Redesigning a nanobody against a muconolactone isomerase domain-containing protein

The target is a muconolactone isomerase domain-containing protein from Bacteroidota.

Target sequence: MNRIAVITTKYASNYPDVDFEALKQKEIPMVMKWKEEGIIENFFVRTDANGAMLFFKDMEMEQVANKIESLPFFPYLEKVEYIDLNKIF

Starting nanobody, numbered sequentially along the chain: EVQLVESGGGLVQPGGSLTLSCAASGSIDRIDYMAWYRQAPGKKRELVAGIDSDGRTKYMDSVKGRFTISRDNAKNSVYLQMNSLRAEDTAVYYCAARVWLRGLSRTLVHYWGQGTLVTVSS

The two are predicted to dock like this:
């Protein structure tokens, strides 16, 4: 089974003029739609809030990257990694 | 790791031209996509222009016909030719790239440069 892990890194302190709470309110419905469509299996946020991990199913790398780049947080993500995975269980 | 380094920013009069350059270095297998973003004071960072590995380009509407993005795959570099500059083009310009890493199969990473300032003063 194909999975793509997306690992994001954010340092909100580097962007003191950005209203991340407002961006979050725009982002939540986009990600919830992906969950409803069944294309995200898991979503984790780091305990320090400085990043996230998302696990996409049955998608190509470019499709996943395009979805991530459409998110309101994307311009402020210091690094984004996309890793092709096989699900073992 | 990969680093992106921008150059070519500066002070220019309205109607003037600048060429921005960005070189990627490090453990690169190949570059999937390169782009320029900009951020003016008090504004969101926004995509200005992008170019994929096939040379296909896209531009924000306000720069079409004035800006041209190009890439040199042998040098892992991207360029932004900016003509007919206006005061509203004043911003920090950031290089961005999606890069397939050398030595790691099927690992794609998005990196940012540190930015270069473009000031268009009347």
């Amino acid at each position: 089974m194909n999975r793509i892990a997306v690992i994001t890194t954010k340092y909100a302190s580097n962007y003191p003029d950005v209203d991340f709470e407002a961006l979050k309110q725009k982002e939540i419905p986009m990600v919830m739609k992906w969950k409803e469509e069944g294309i995200i299996e898991n979503f984790f946020v780091r305990t320090d809030a400085n990043g996230a991990m998302l696990f996409f199913k049955d998608m190509e790398m470019e499709q996943v990257a395009n979805k991530i780049e459409s998110l309101p947080f994307f311009p402020y993500l210091e690094k984004v990694e996309y890793i092709d995975l096989n699900k073992i269980f | 790791e990969v680093q992106l380094v921008e150059s070519g920013g500066g002070l220019v009069q309205p109607g003037g031209s600048l060429t921005l350059s960005c070189a990627a270095s490090g453990s690169i297998d190949r570059i999937d996509y390169m782009a320029w973003y900009r951020q003016a004071p008090g504004k969101k960072r926004e995509l200005v222009a992008g170019i994929d590995s096939d040379g296909r380009t896209k531009y924000m509407d306000s720069v079409k016909g004035r800006f041209t993005i190009s890439r040199d795959n042998a040098k892992n570099s991207v360029y932004l030719q900016m003509n007919s500059l206006r005061a509203e083009d004043t911003a920090v310009y950031y290089c961005a790239a999606r890069v397939w890493l050398r030595g790691l199969s099927r690992t794609l990473v998005h990196y940012w440069g540190q930015g270069t300032l473009v000031t268009v003063s009347s």

Every structure and binding outcome here is a prediction from a modelled interface, not a measurement.

1. Suppose the binder carries the mutation Trp100 to Tyr, in its CDR3 loop. Is it predicted to become a poorer binder? Result: No, a better one. Both aromatic rings rest against Met61 on a target helix. With the smaller ring, binder Tyr37 also packs against target Phe74, and binder Arg98 against target Glu69, so tyrosine may let the surrounding interface settle closer. This design becomes the incumbent, the best so far and the base for further mutations.

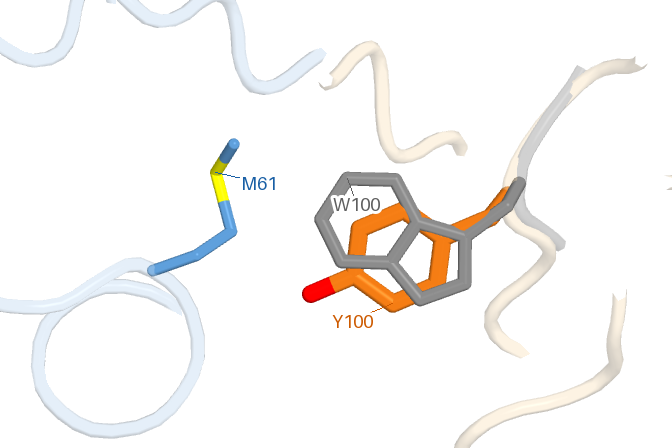
Trp100 to Tyr beside target Met61, with the old side chain gray, the new one orange and the target blue. Throughout, dashed lines are the polar contacts of just the one model drawn; only those that persist from model to model count as bonds in the text.

2. Is the variant with Leu108 to Thr, in CDR3, predicted to bind worse than the incumbent? Result: No, it is about equivalent. Leucine lies against target Met61 and Tyr82 and pairs its backbone with that of Tyr82. Threonine instead forms a backbone hydrogen bond with target Val80 in a different pose, which may compensate for the lost packing. The incumbent stays.

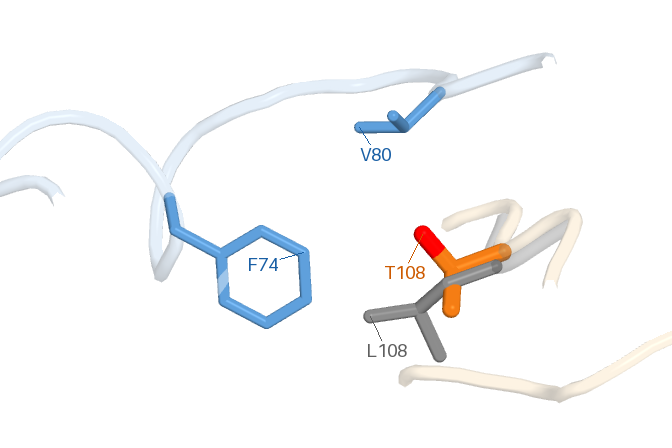
Leu108 to Thr near target Phe74 and Val80, with the old binder laid onto the new pose.

3. Does Arg106 to Ile, in CDR3, weaken or strengthen predicted binding? Result: It weakens it. Isoleucine keeps the backbone hydrogen bond with target Asp84, but loses arginine's salt bridge to that residue and its packing against both Asp84 and Met61. Binder Tyr37, Arg45 and Tyr100 also lose packing against target Phe74, Tyr76 and Met61, respectively. A long, positive side chain seems to suit this acidic spot.

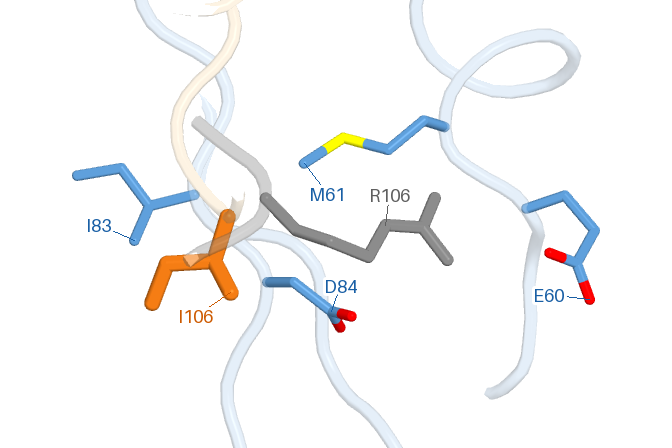
Arg106 to Ile, with target Glu60, Met61, Ile83 and Asp84.

4. Which verdict describes the predicted binding consequence of Leu108 to Ser? Result: Decline. Like threonine, serine trades leucine's contacts with target Met61 and Tyr82 for a backbone bond to target Val80 in another pose. Threonine's extra methyl group may matter, but the contacts do not explain why the two fare differently.

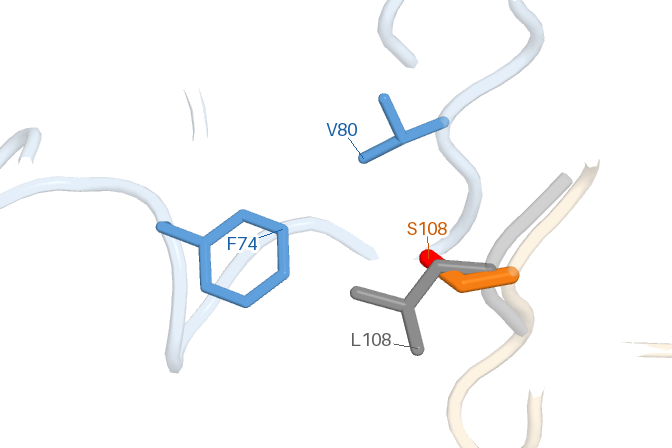
Leu108 to Ser near target Phe74 and Val80, with the old binder laid onto the new pose.

5. What would you expect from Arg98 to Gln, in CDR3? Result: Expect much weaker binding. Arginine runs along a target helix, touching Ala65 and Glu69, hydrogen bonding to Asn66 and forming a salt bridge with Glu69. Glutamine manages only a hydrogen bond to Glu69, probably because it is shorter and uncharged.

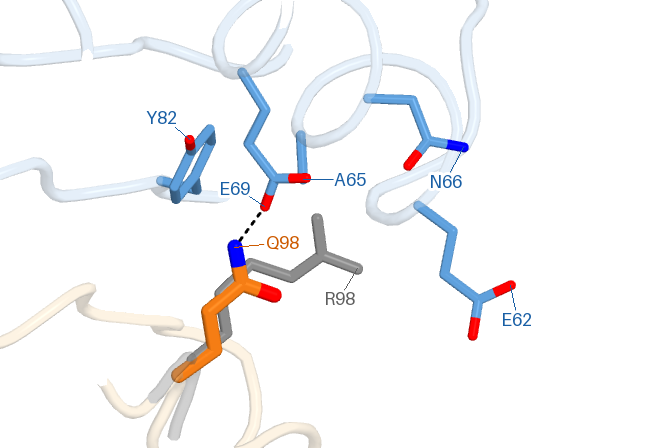
Arg98 to Gln, with target Glu62, Ala65, Asn66, Glu69 and Tyr82.

6. Suppose the binder carries Leu108 to Phe. Is it predicted to become a poorer binder? Result: Yes, a far poorer one. The ring keeps leucine's contacts and adds target Ala65. Yet binder Tyr37, Arg45 and Tyr100 lose their packing against target Phe74, Tyr76 and Met61, respectively. A bulky, rigid ring may gain a local contact at the expense of the wider fit.

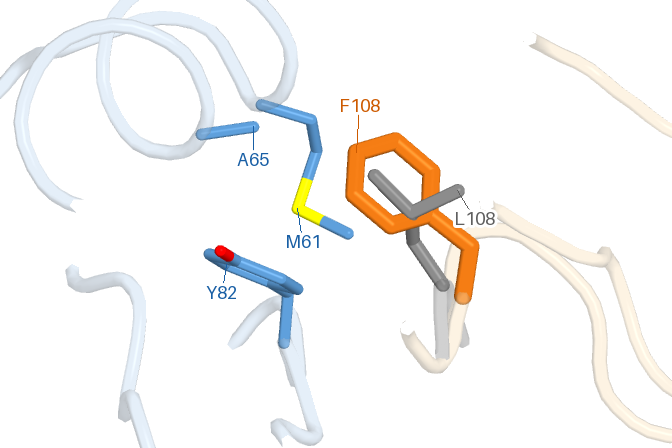
Leu108 to Phe, with target Met61, Ala65 and Tyr82.

7. Is the Tyr100 to Met variant predicted to bind worse than the incumbent? Result: Yes, it is worse. Methionine only grazes target Met61, where tyrosine packs, and binder Tyr37 loses its contact with target Phe74. A flexible chain seems a poor substitute for the broad face of a ring.

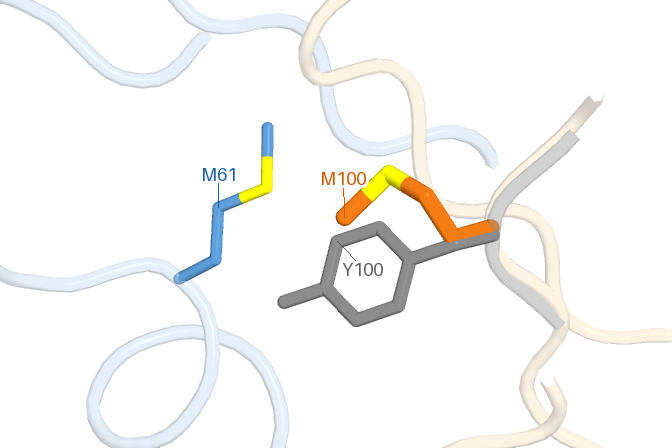
Tyr100 to Met, with target Met61.

8. Does Tyr100 to Arg weaken or strengthen predicted binding? Result: It weakens it. Arginine, too, makes only glancing contact with target Met61. Binder Asp32 no longer sits near the like charge of target Glu62, but that relief apparently does not make up for the lost aromatic packing.

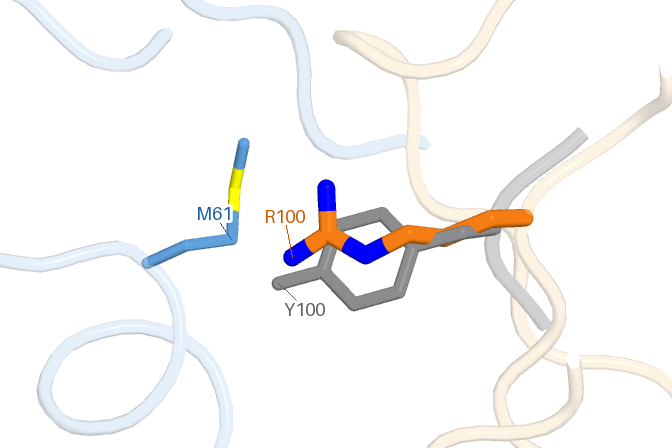
Tyr100 to Arg, with target Met61.

9. Which verdict describes the predicted effect of Leu108 to Phe together with Val109 to Tyr, both in CDR3? Result: Decline, and a steep one. In the incumbent, the leucine meets target Met61 and Tyr82, while the valine lies against target Lys79 and Glu81. The variant cannot be placed reliably, so its contacts are unknown. Phenylalanine alone is already very costly, which leaves the tyrosine's share unclear.

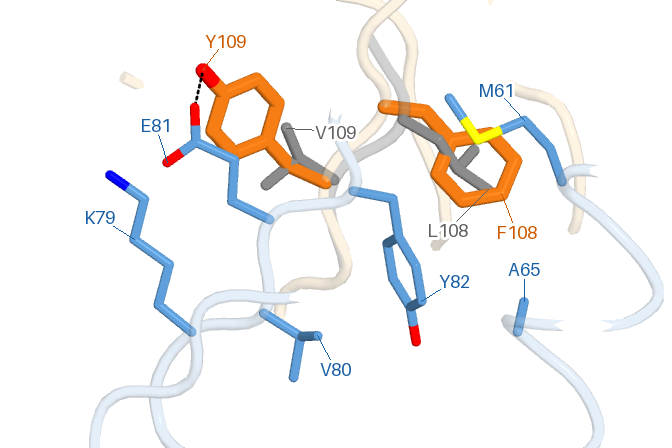
Leu108 to Phe and Val109 to Tyr, with target Met61, Ala65 and Lys79 through Tyr82.

10. What would you expect from Leu108 to Lys? Result: Expect much weaker binding. No trustworthy pose emerges for this design. Leucine sits against the largely nonpolar side chains of target Met61 and Tyr82, so one plausible reason is the cost of taking a charge out of water to put it there.

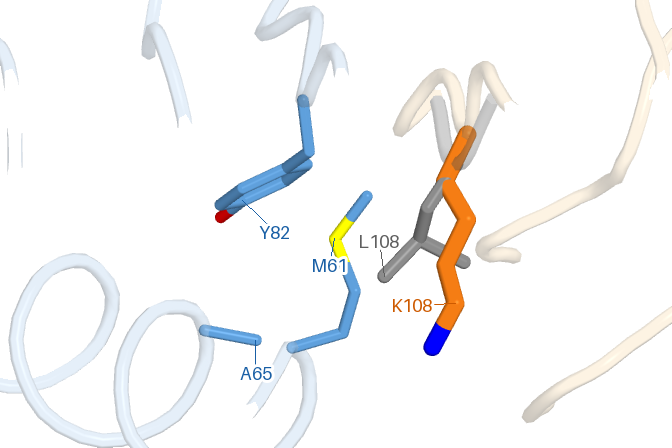
Leu108 to Lys, with target Met61, Ala65 and Tyr82.

11. Suppose the binder carries Arg98 to Ser. Is it predicted to become a poorer binder? Result: Yes, a far poorer one. Its placement is too uncertain to read contacts from. Serine has neither the charge to pair with target Glu69 nor, presumably, the reach to replace arginine against target Ala65 and Asn66.

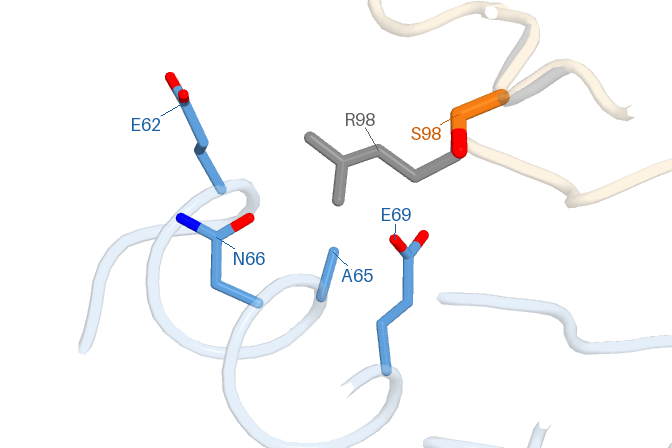
Arg98 to Ser, laid onto the earlier design's pose, with target Glu62, Ala65, Asn66 and Glu69.

12. Is the Tyr100 to Val variant predicted to bind worse than the incumbent? Result: Yes, it is worse. Valine seems too short for target Met61 and makes no lasting contact. Binder Arg45 loses its packing against target Tyr76, and binder Arg98 its hydrogen bond to target Asn66. A salt bridge forms between binder Glu1 and target Lys79, and binder Asp32 is no longer near target Glu62, but these changes appear insufficient.

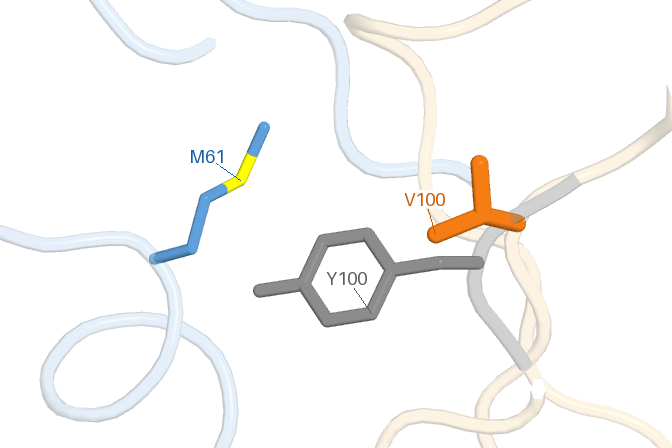
Tyr100 to Val, with target Met61.

13. Does Leu108 to Met weaken or strengthen predicted binding? Result: It strengthens it. Methionine keeps the packing against target Met61 and Tyr82 and the backbone bond with Tyr82, so the contacts alone do not explain the gain. An unbranched, flexible, nonpolar chain may simply fit the space better. This design becomes the incumbent, carrying Tyr100 and Met108.

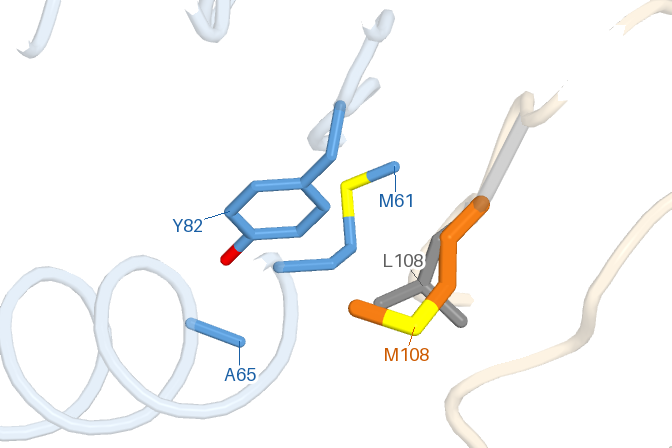
Leu108 to Met, with target Met61, Ala65 and Tyr82.

14. Which verdict describes the predicted effect of Ile31 to Val together with Asp32 to Ser, both in CDR1? Result: Improvement. Binder position 31 makes no consistent contact before or after. At 32, aspartate presses a negative charge against target Glu62, whereas neutral serine hydrogen bonds to it, and binder Arg98 gains a salt bridge to the same glutamate. Relief of repulsion is a likely reason, though neither mutation is tested alone. Both join the incumbent.

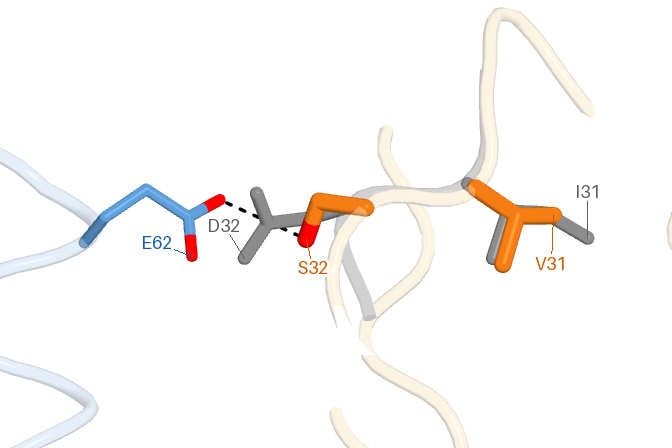
Ile31 to Val and Asp32 to Ser, with target Glu62.

15. What would you expect from Met108 to Ala together with His110 to Ile, both in CDR3? Result: Expect much weaker binding. Alanine holds on to target Tyr82 but loses Met61. Isoleucine keeps histidine's contact with target Phe74 and backbone bond with Val80, and adds packing against Val80 and Tyr82. Binder Tyr37 gains target Pro75, but hydrogen bonds vanish from binder Ser32 and Tyr100 to target Glu62, and from binder Arg98 to target Asn66. The losses seem to outweigh the new packing, though neither mutation can be blamed alone.

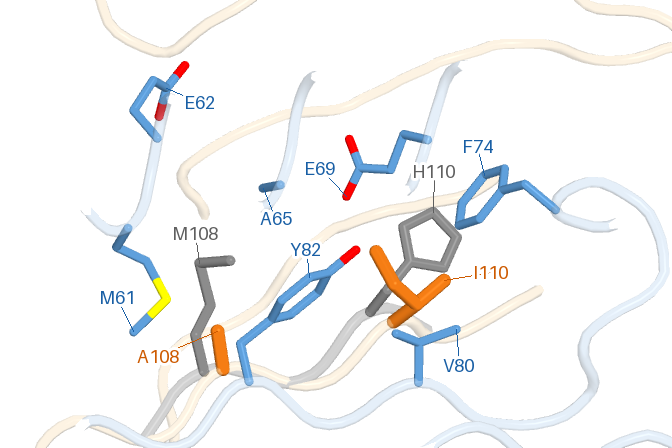
Met108 to Ala and His110 to Ile, with target residues including Met61, Glu62, Phe74, Val80 and Tyr82.

16. Suppose the binder carries Tyr33 to Asn, in CDR1. Is it predicted to become a poorer binder? Result: No, a better one. Tyrosine only brushes target Glu69, and asparagine only brushes target Glu62, so the benefit is probably indirect. Binder Arg45, in the framework, gains a hydrogen bond to the backbone of target Pro75, and binder Tyr100 now packs against target Glu62. Asn33 joins the incumbent.

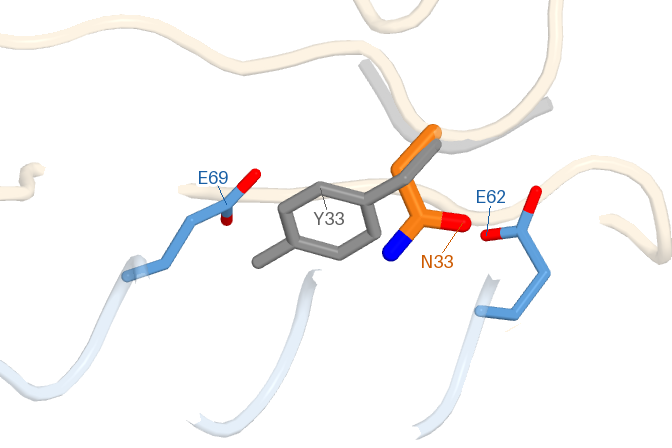
Tyr33 to Asn, with target Glu62 and Glu69.

17. Is the His110 to Asp variant predicted to bind worse than the incumbent? Result: Yes, it is far worse. Histidine leans on target Phe74 and pairs its backbone with target Val80. Aspartate moves both its packing and its backbone bond to target Glu78, while binder Tyr100 and Trp112 lose packing against target Glu62 and Glu78, respectively. A small acid probably suits neither the aromatic neighbour nor the glutamate.

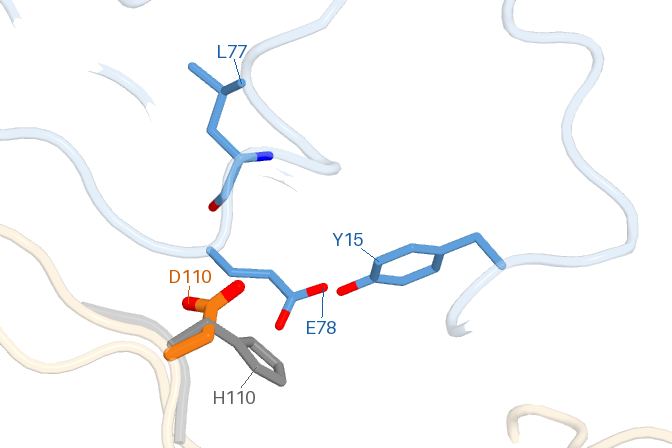
His110 to Asp near target Tyr15, Leu77 and Glu78, with the old binder laid onto the new pose.

18. Does Arg98 to Asn weaken or strengthen predicted binding? Result: It weakens it. Arginine's salt bridges to target Glu62 and Glu69, and its contacts with Ala65 and Asn66, give way to a hydrogen bond to Glu69. The pose shifts: binder Arg45 loses its bond to target Pro75, and binder Tyr100 and Trp112 their packing against target Glu62 and Phe74, respectively. Again, a neutral amide seems unable to replace the charge.

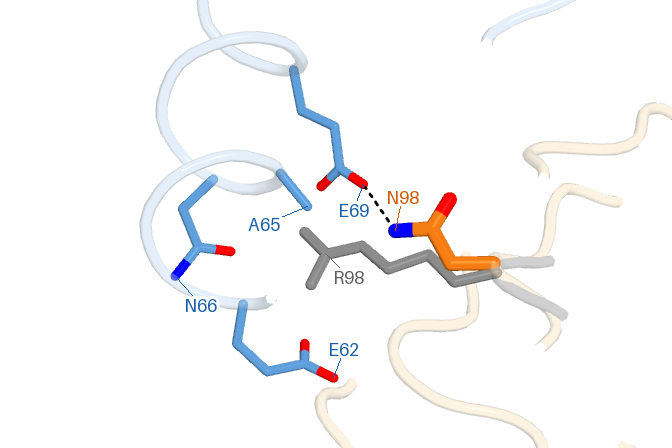
Arg98 to Asn, with target Glu62, Ala65, Asn66 and Glu69.

19. Which verdict describes the predicted effect of Arg98 to Leu? Result: Decline, by a wide margin. Leucine settles against target Tyr82 and makes none of arginine's salt bridges or hydrogen bonds. Binder Asn33 picks up a hydrogen bond to target Asn66, but binder Tyr100 loses its packing against target Met61. Nonpolar contact appears a poor trade for charge pairing along this acidic helix.

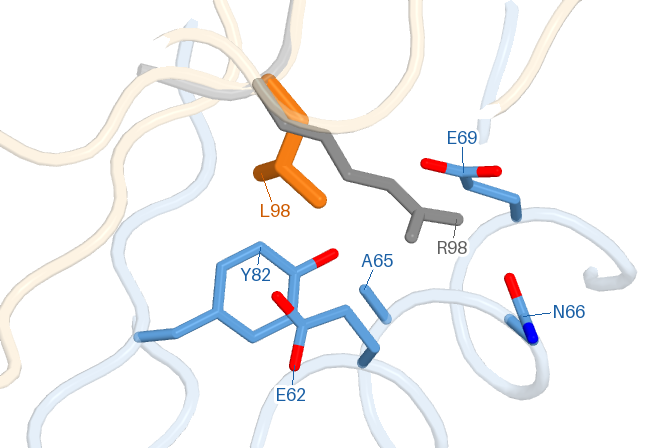
Arg98 to Leu, with target Glu62, Ala65, Asn66, Glu69 and Tyr82.

The best overall is design 16, which combines Ile31 to Val, Asp32 to Ser, Tyr33 to Asn, Trp100 to Tyr and Leu108 to Met. It is predicted to bind far better than the starting nanobody, with a confidently modelled interface.

Final sequence: EVQLVESGGGLVQPGGSLTLSCAASGSIDRVSNMAWYRQAPGKKRELVAGIDSDGRTKYMDSVKGRFTISRDNAKNSVYLQMNSLRAEDTAVYYCAARVYLRGLSRTMVHYWGQGTLVTVSS

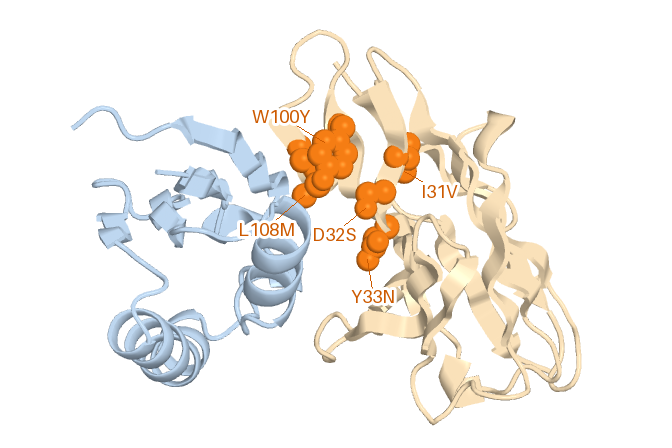
The final complex, with the target pale blue, the binder pale orange and the side chains that differ from the start as orange spheres.

Against the target's acidic helix, the predictions favor a long, positive arginine at binder position 98, bridging target Glu62 and Glu69. They favor an aromatic ring at 100, tyrosine over tryptophan, and a flexible, nonpolar methionine at 108, both against target Met61. In CDR1, they favor small, neutral, polar residues: Ser32, tested only alongside Val31, and Asn33.

Along the target's strand, binder Arg106, Met108 and His110 pair their backbones with target Asp84, Tyr82 and Val80. The predictions favor keeping the positive charge at 106 and the histidine ring against target Phe74. Binder Val109 lies along this strand too, and framework Arg45 and Trp112 grip the region around target Pro75, though none of these is varied alone.

The predictions argue against replacing Arg98, removing the ring at 100, putting aspartate at 110 and, probably, leaving a negative charge beside target Glu62. At 108, they disfavor phenylalanine, lysine and serine, while threonine is tolerated in a different pose.